# Interface mutations in a minibinder against a Parasutterella DUF3846 protein

The target was a DUF3846 domain-containing protein from Parasutterella. Its site combined hydrophobic strand residues, exposed arginines and an acidic C-terminal tail.

Target sequence: MNQILAVLVTLDPDKSSRVIAREVVFDGTLAEMYRLIDCDTVEHIPLKLSNETVDVFVDEWGRFSSKPLMVITRRLMVFGNALMTQTGAEGEAVSLSDSARREISYLADEYHEITEGEEAGE

Starting 77-residue binder: MEPIGEFVKNGELIAVFVAVKGGRIYLIIALIDENDRVSIQRFRISSEVAEEFEERSKHLSFEEFEELLREHGLRIR

In silico complex, binder last:
Amino acid sequence: MNQILAVLVTLDPDKSSRVIAREVVFDGTLAEMYRLIDCDTVEHIPLKLSNETVDVFVDEWGRFSSKPLMVITRRLMVFGNALMTQTGAEGEAVSLSDSARREISYLADEYHEITEGEEAGE
Amino acid sequence: MEPIGEFVKNGELIAVFVAVKGGRIYLIIALIDENDRVSIQRFRISSEVAEEFEERSKHLSFEEFEELLREHGLRIR
């Protein structure tokens, strides 16, 4: 099994809608994906960066599993943790490039939640 | 994840979702302003109301979407 350098995007526990991009190493197995994302089925979403594409994995059923909405970019809104990797020449999961990791970190810092409201239903 | 409705007004992106938390159904409205600041509003709704929003939201203009909200006693702040 490989050691894959990925990014896990999670909600900031101190600022409920602000995301944190954290570098993680995982073994490339589906079981480790499930553990990091907290799910049993993943959905794959491509994220186009300036010069490359990143693979984003999230809980396929996140909006039904009590997971919070995360706004990562204007075009990437997901429920629950997002694990980001890249794809190698033969279709295998590989470590993110240095440029991808830097760009992901920049994107995660760009958005700030200022207000959050909840109207209790009756 | 694809929103059930998506609108642009005055430079703000407005994305709409239906989600479940703790066995309760919520209409979630995310607003992203021109400075990339995010505001999230959550409204607890019934399953019948959720179904109506899921069926109609992508076919509505923003003004029509706001009208649908008002029909159910809801408004975007």
């Amino acid at each position: 099994m490989n050691q894959i350098l990925a990014v896990l995007v999670t909600l900031d526990p101190d600022k409920s809608s602000r995301v944190i991009a954290r570098e993680v190493v995982f073994d490339g197995t589906l079981a480790e994906m499930y553990r990091l994302i907290d799910c049993d089925t993943v959905e794959h979403i491509p994220l186009k960066l300036s010069n490359e594409t990143v693979d984003v994995f999230v809980d396929e059923w996140g909006r039904f599993s009590s997971k919070p909405l995360m706004v990562i970019t204007r075009r990437l809104m997901v429920f629950g943790n997002a694990l980001m990797t890249q794809t190698g020449a033969e279709g295998e999961a590989v470590s993110l490039s240095d440029s991808a990791r830097r760009e992901i970190s920049y994107l995660a810092d760009e958005y700030h939640e200022i207000t959050e409201g909840e109207e209790a239903g009756e | 994840m694809e929103p059930i409705g998506e609108f642009v007004k005055n430079g703000e992106l407005i994305a709409v979702f239906v989600a479940v938390k703790g066995g309760r159904i919520y209409l979630i409205i995310a607003l992203i302003d021109e400075n990339d600041r995010v505001s999230i509003q959550r409204f607890r709704i019934s399953s019948e109301v959720a179904e109506e929003f899921e069926e109609r939201s992508k076919h509505l203009s923003f003004e029509e979407f706001e009208e649908l909200l008002r029909e159910h006693g809801l408004r975007i702040r």

All structures and outcomes described here came from computational prediction, and no affinity was measured. Each variant introduced mutations into the running best binder, and these were carried forward only where stated.

## The contact faces of strands 2 and 4

In L13F+V38P+E71K, binder Leu13 had rested against target Arg74, and binder Glu71 had no persistent contact. Binder Val38, in strand 4, had touched target Val71 and Glu113 and formed backbone hydrogen bonds with His112 and Ile114. With these mutations, predicted binding came out weaker than for the running best. Phe13 met target Met77, while Pro38 kept only Val71. Proline lacks an amide hydrogen, so disrupted backbone pairing plausibly contributed.

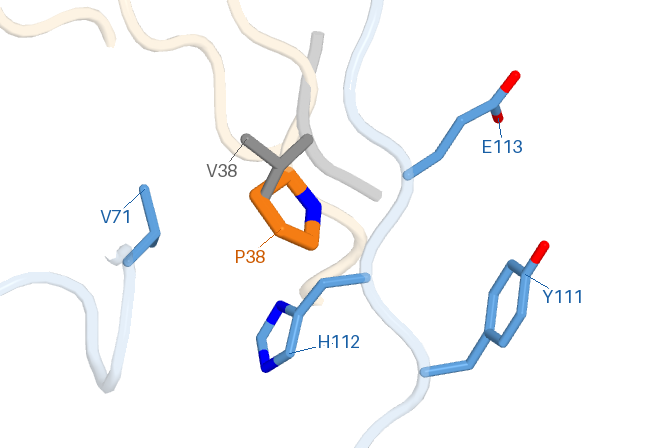
V38P is shown near target Val71, Tyr111, His112 and Glu113, with the old side chain gray, the new one orange and target residues blue. Each close-up shows one of several predicted models, with close polar atoms joined by dashes; a bond that most other predictions lack is treated as absent in the text.

V20I+Q41N changed binder Val20 in strand 2, which had packed against target Phe64 and paired with the Arg63 and Ser66 backbones, and binder Gln41, which had grazed target Gly117. The modelled interaction lost much strength against the running best. Ile20 bonded to target Ser65 instead of Ser66, and binder Glu54 lost its salt bridge to target Arg63, suggesting a shifted strand edge.

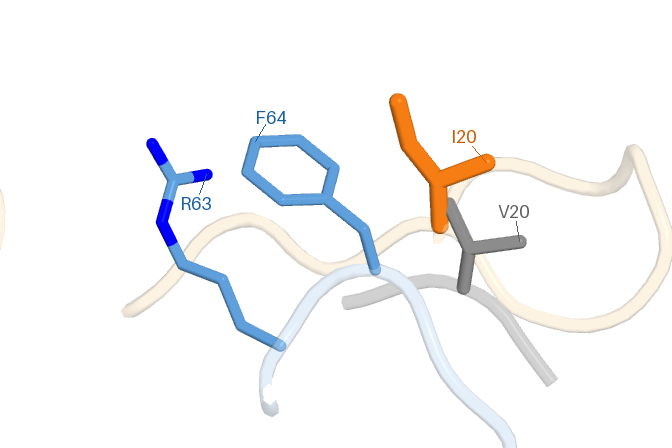
V20I is shown beside target Arg63 and Phe64.

V20W+R44N replaced the same valine and binder Arg44, which had brushed target Glu119 and Gly121. Predicted affinity improved, and both mutations were carried forward. Trp20 preserved the backbone bonds and packing, while Asn44 only skimmed Glu119. The broad indole may have covered target Phe64 better, although neither mutation was tested alone.

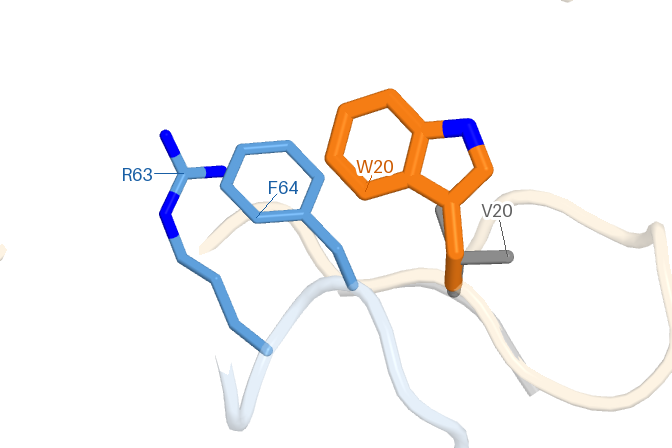
V20W is shown beside target Arg63 and Phe64.

In I28L+R77Y, binder Ile28 in strand 3 had contacted target Phe79, whereas the binder's terminal Arg77 had no regular partner. The prediction placed this variant about level with the running best, which was retained. Leu28 reached both Leu69 and Phe79 of the target, suggesting that a similar aliphatic side chain fitted without clear benefit.

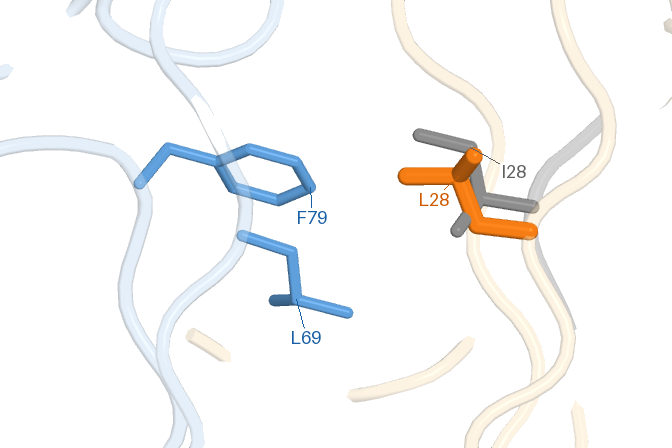
I28L is shown with target Leu69 and Phe79.

W20F+F43H altered binder Trp20, against target Phe64, and binder Phe43 in strand 4, against target Glu119. The change seemed to hurt predicted binding considerably. Phe20 still met Phe64 but lost the backbone bond to target Ser66, and His43 made no lasting contact. An aromatic ring at position 20 was apparently not enough to preserve the pairing in this combination.

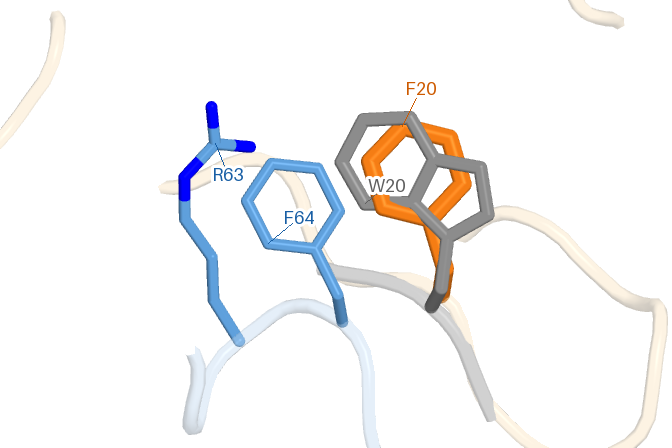
W20F is shown beside target Arg63 and Phe64.

F17L+F43L+E54Q changed binder Phe17 in strand 2, which had lain across target Leu69, Met77 and Phe79. Binder Phe43 had touched target Glu119, and Glu54, in binder helix 1, had formed the salt bridge to Arg63. Predicted affinity decreased sharply relative to the running best. No reliable binding geometry emerged, so reduced hydrophobic coverage and the missing charge remained only possible explanations.

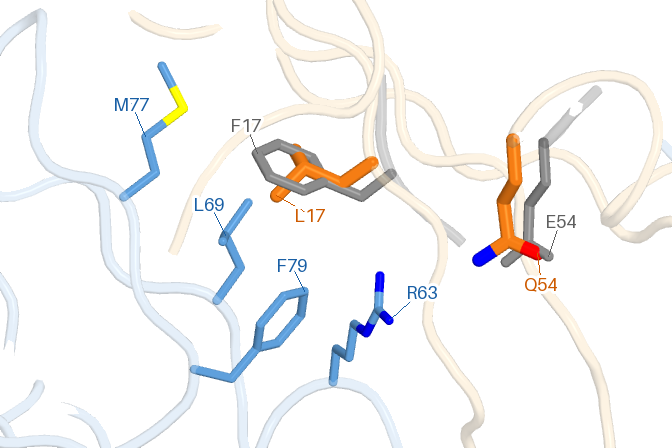
F17L+E54Q is shown with target Arg63, Leu69, Met77 and Phe79.

## The sheet edges and neighboring target loops

K21Q replaced binder Lys21, which had leaned on target Ser66 from the end of strand 2. With this mutation, predicted binding came out stronger than for the running best, and it was kept. Gln21 retained that contact and added a hydrogen bond to the backbone of target Lys67. A neutral amide probably suited this lysine-bearing loop better than another positive charge.

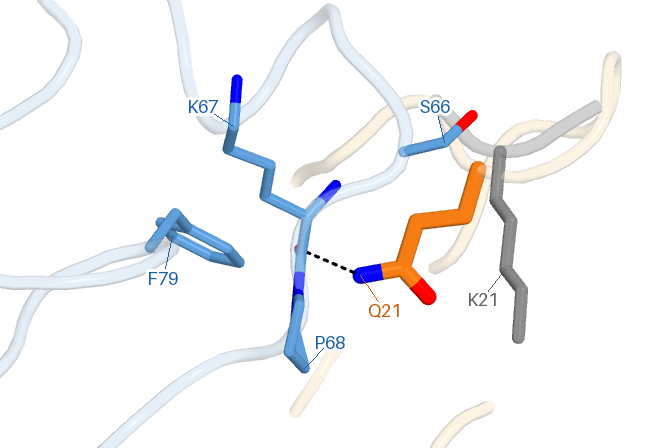
K21Q is shown with target Ser66, Lys67, Pro68 and Phe79.

In W20I+N44K, binder Trp20 had covered target Phe64, while binder Asn44 had no stable contact. The modelled interaction lost strength against the running best. Ile20 kept the same partners, Lys44 only brushed the acidic tail, and binder Val38 lost its backbone bonds to target His112 and Ile114. That loss, or a smaller surface against Phe64, may have mattered.

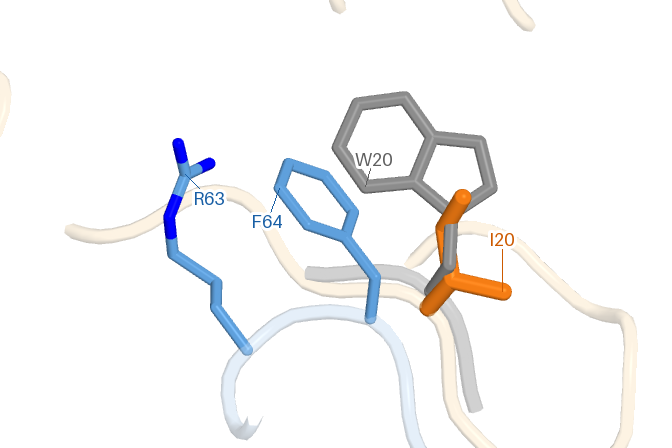
W20I is shown beside target Arg63 and Phe64.

F17L+D36E changed binder Phe17, on the target's Leu69, Met77 and Phe79 patch, and binder Asp36 in strand 4. The aspartate had formed a salt bridge with target Arg74, touched Tyr111, paired with the His112 backbone and sat near the like-charged Glu110. Predicted affinity declined steeply, and the binder could not be placed with confidence. This second such result with F17L pointed toward the phenyl ring, without excluding an effect of the longer acid.

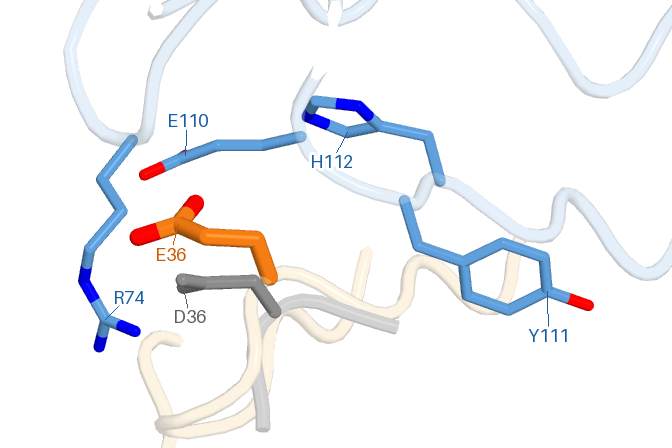
D36E is shown with target Arg74, Glu110, Tyr111 and His112.

In E34M+S39D+F43L, binder loop residue Glu34 had grazed target Arg74, binder Ser39 had grazed target Ile114 and Glu116, and binder Phe43 had rested on target Ala120. The prediction placed this variant above the running best, and all three mutations were adopted. The new contacts were faint: Met34 with target Arg74, Asp39 with Thr115 and Glu116, and Leu43 with Gly121. Binder Val38 also lost its backbone bonds to the target, so the contacts did not explain the gain.

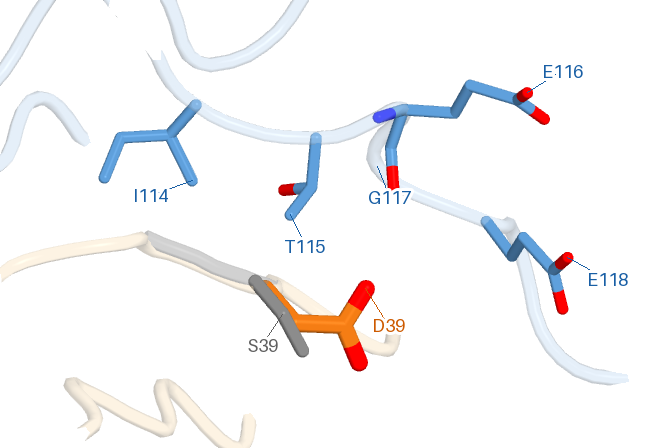
S39D is shown along target Ile114 through Glu118.

W20I+R42L replaced binder Trp20, on target Phe64, and binder Arg42, then in light contact with target Glu118 and Glu119. The change seemed to hurt predicted binding. Ile20 kept its partners, and Leu42 gained backbone bonds to target Gly117 and Glu119. These perhaps failed to offset losing the indole, or a positive charge beside the acidic tail.

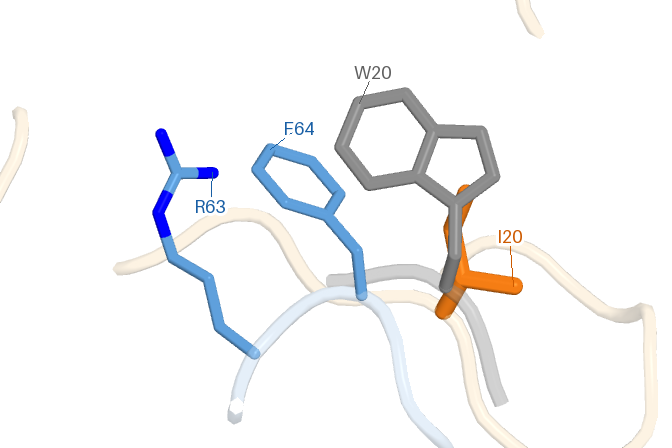
W20I is shown with target Arg63 and Phe64.

V38P+R42L combined that arginine substitution with replacement of binder Val38, which had packed against target Val71 and Ile114. Computed affinity decreased greatly relative to the running best. The binder docked differently, with Pro38 skimming target Arg74 and Arg75, and Leu42 against target Val71, Tyr111 and Thr115. Proline may have distorted strand 4, allowing the leucine to settle elsewhere.

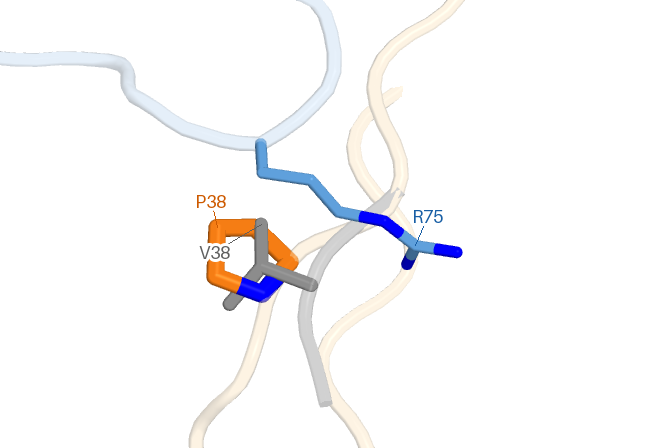
V38P is shown near target Arg75, with the old binder superimposed on the new pose.

## The sheet face opposite target Val71 and Met77

I32F enlarged binder Ile32 in strand 3, which had contacted target Val71 and Arg74. With this mutation, predicted binding came out far weaker than for the running best. Phe32 additionally reached target Met77 and Tyr111, but binder Ala15 lost Met77, and binder Phe17 lost target Leu69 and Phe79. The ring probably wedged the neighboring surfaces apart.

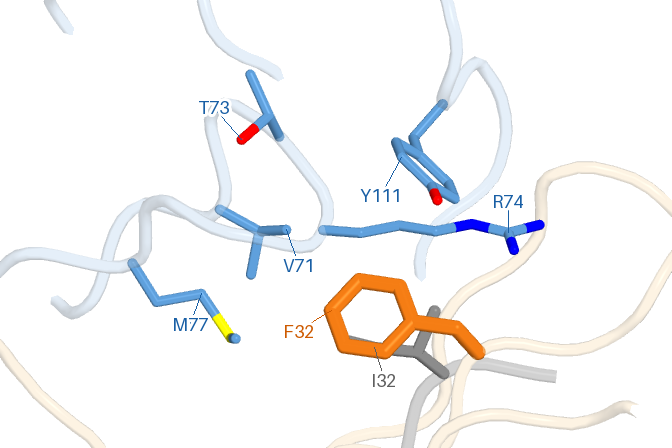
I32F is shown with target Val71, Thr73, Arg74, Met77 and Tyr111.

I32V shortened the same isoleucine beside target Val71 and Arg74. The modelled interaction roughly kept the strength of the running best, and the mutation was not adopted. Val32 retained Arg74 and exchanged Val71 for target Tyr111, suggesting that this position tolerated a slightly smaller branched side chain.

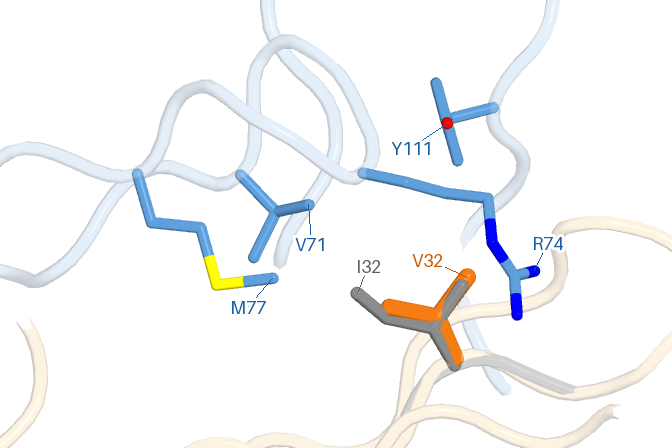
I32V is shown with target Val71, Arg74, Met77 and Tyr111.

In A15M+R24K, binder Ala15 in strand 2 had sat against target Met77, while binder Arg24 had no sustained contact. Predicted affinity declined markedly. Met15 still touched Met77, but binder Phe17 lost target Leu69 and Phe79, and binder Trp20 lost its bond to target Ser66. As with I32F, extra bulk near Met77 may have lifted the sheet.

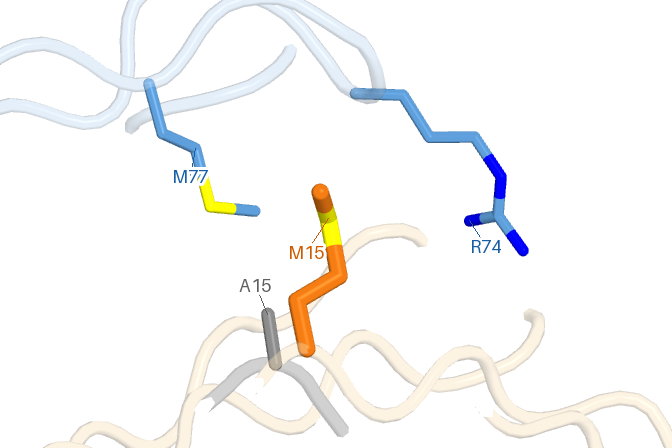
A15M is shown beside target Arg74 and Met77.

## The target's acidic tail and aromatic residues

D39T+R42L+N44K altered three binder residues in strand 4 that had lightly touched the target tail: Asp39 at Thr115 and Glu116, Arg42 at Glu118 and Glu119, and Asn44 at Gly121 and Glu122. The prediction placed this variant far below the running best. Thr39 packed against Thr115 and Lys44 against Glu119, while Leu42 remained peripheral. Binder Trp20 lost its bond to target Ser66 and binder Ile32 lost target Val71, so closer tail contact may have compromised the main interface.

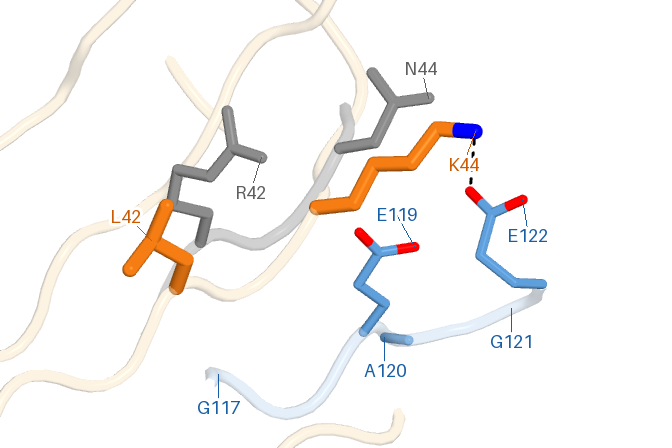
R42L+N44K is shown with target Gly117 and Glu119 through Glu122.

W20V+I28E changed binder Trp20, against target Phe64, and binder Ile28, by then only grazing target Leu69. The change seemed to hurt predicted binding. Val20 kept the backbone bonds and Phe64 contact, while Glu28 brushed target Leu69 and Phe79. Either the smaller side chain or a carboxylate beside hydrophobic residues could have been responsible.

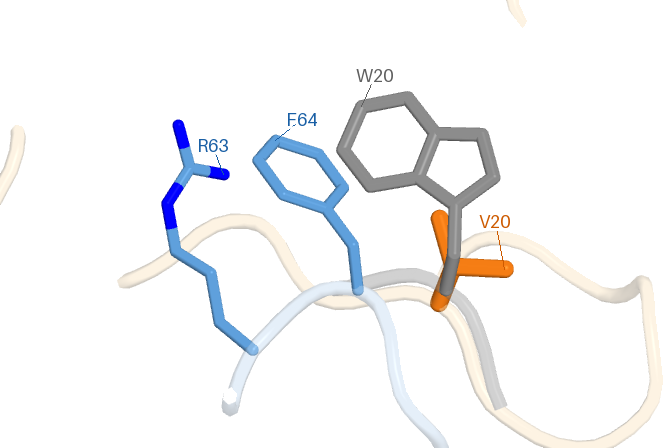
W20V is shown beside target Arg63 and Phe64.

## The whole interface

The best design overall carried V20W+K21Q+E34M+S39D+F43L+R44N. It was predicted to bind far better than the starting binder, with a confidently modelled interface.

Final sequence: MEPIGEFVKNGELIAVFVAWQGGRIYLIIALIDMNDRVDIQRLNISSEVAEEFEERSKHLSFEEFEELLREHGLRIR

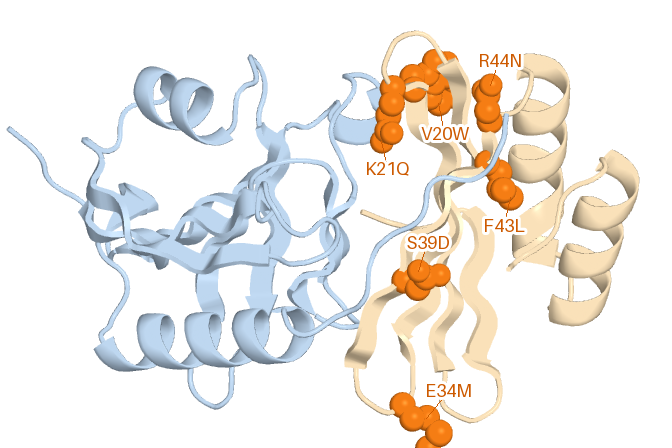
The final complex is shown with the target pale blue, the binder pale orange and side chains that differ from the start as orange spheres.

The predictions favored a closely seated sheet, with binder Phe17 across target Leu69, Met77 and Phe79, a small Ala15 beside it, and isoleucine or valine at position 32. At the edge of strand 2, they favored binder Trp20 against target Phe64, with backbone pairing to Arg63 and Ser66, and a neutral Gln21 bonded to the target Lys67 backbone. Of the adopted mutations, only K21Q was shown to help alone. The best model also kept binder Val38 against target Val71 and Ile114, and binder acids Asp36 and Glu54 opposite target Arg74 and Arg63, respectively.

The predictions disfavored added bulk at binder position 32. They also disfavored variants containing methionine at 15, leucine at 17, smaller replacements for Trp20, glutamate at 28, proline at 38 or leucine at 42, although these always came with other mutations. Extra contact with the acidic tail brought no dependable predicted benefit.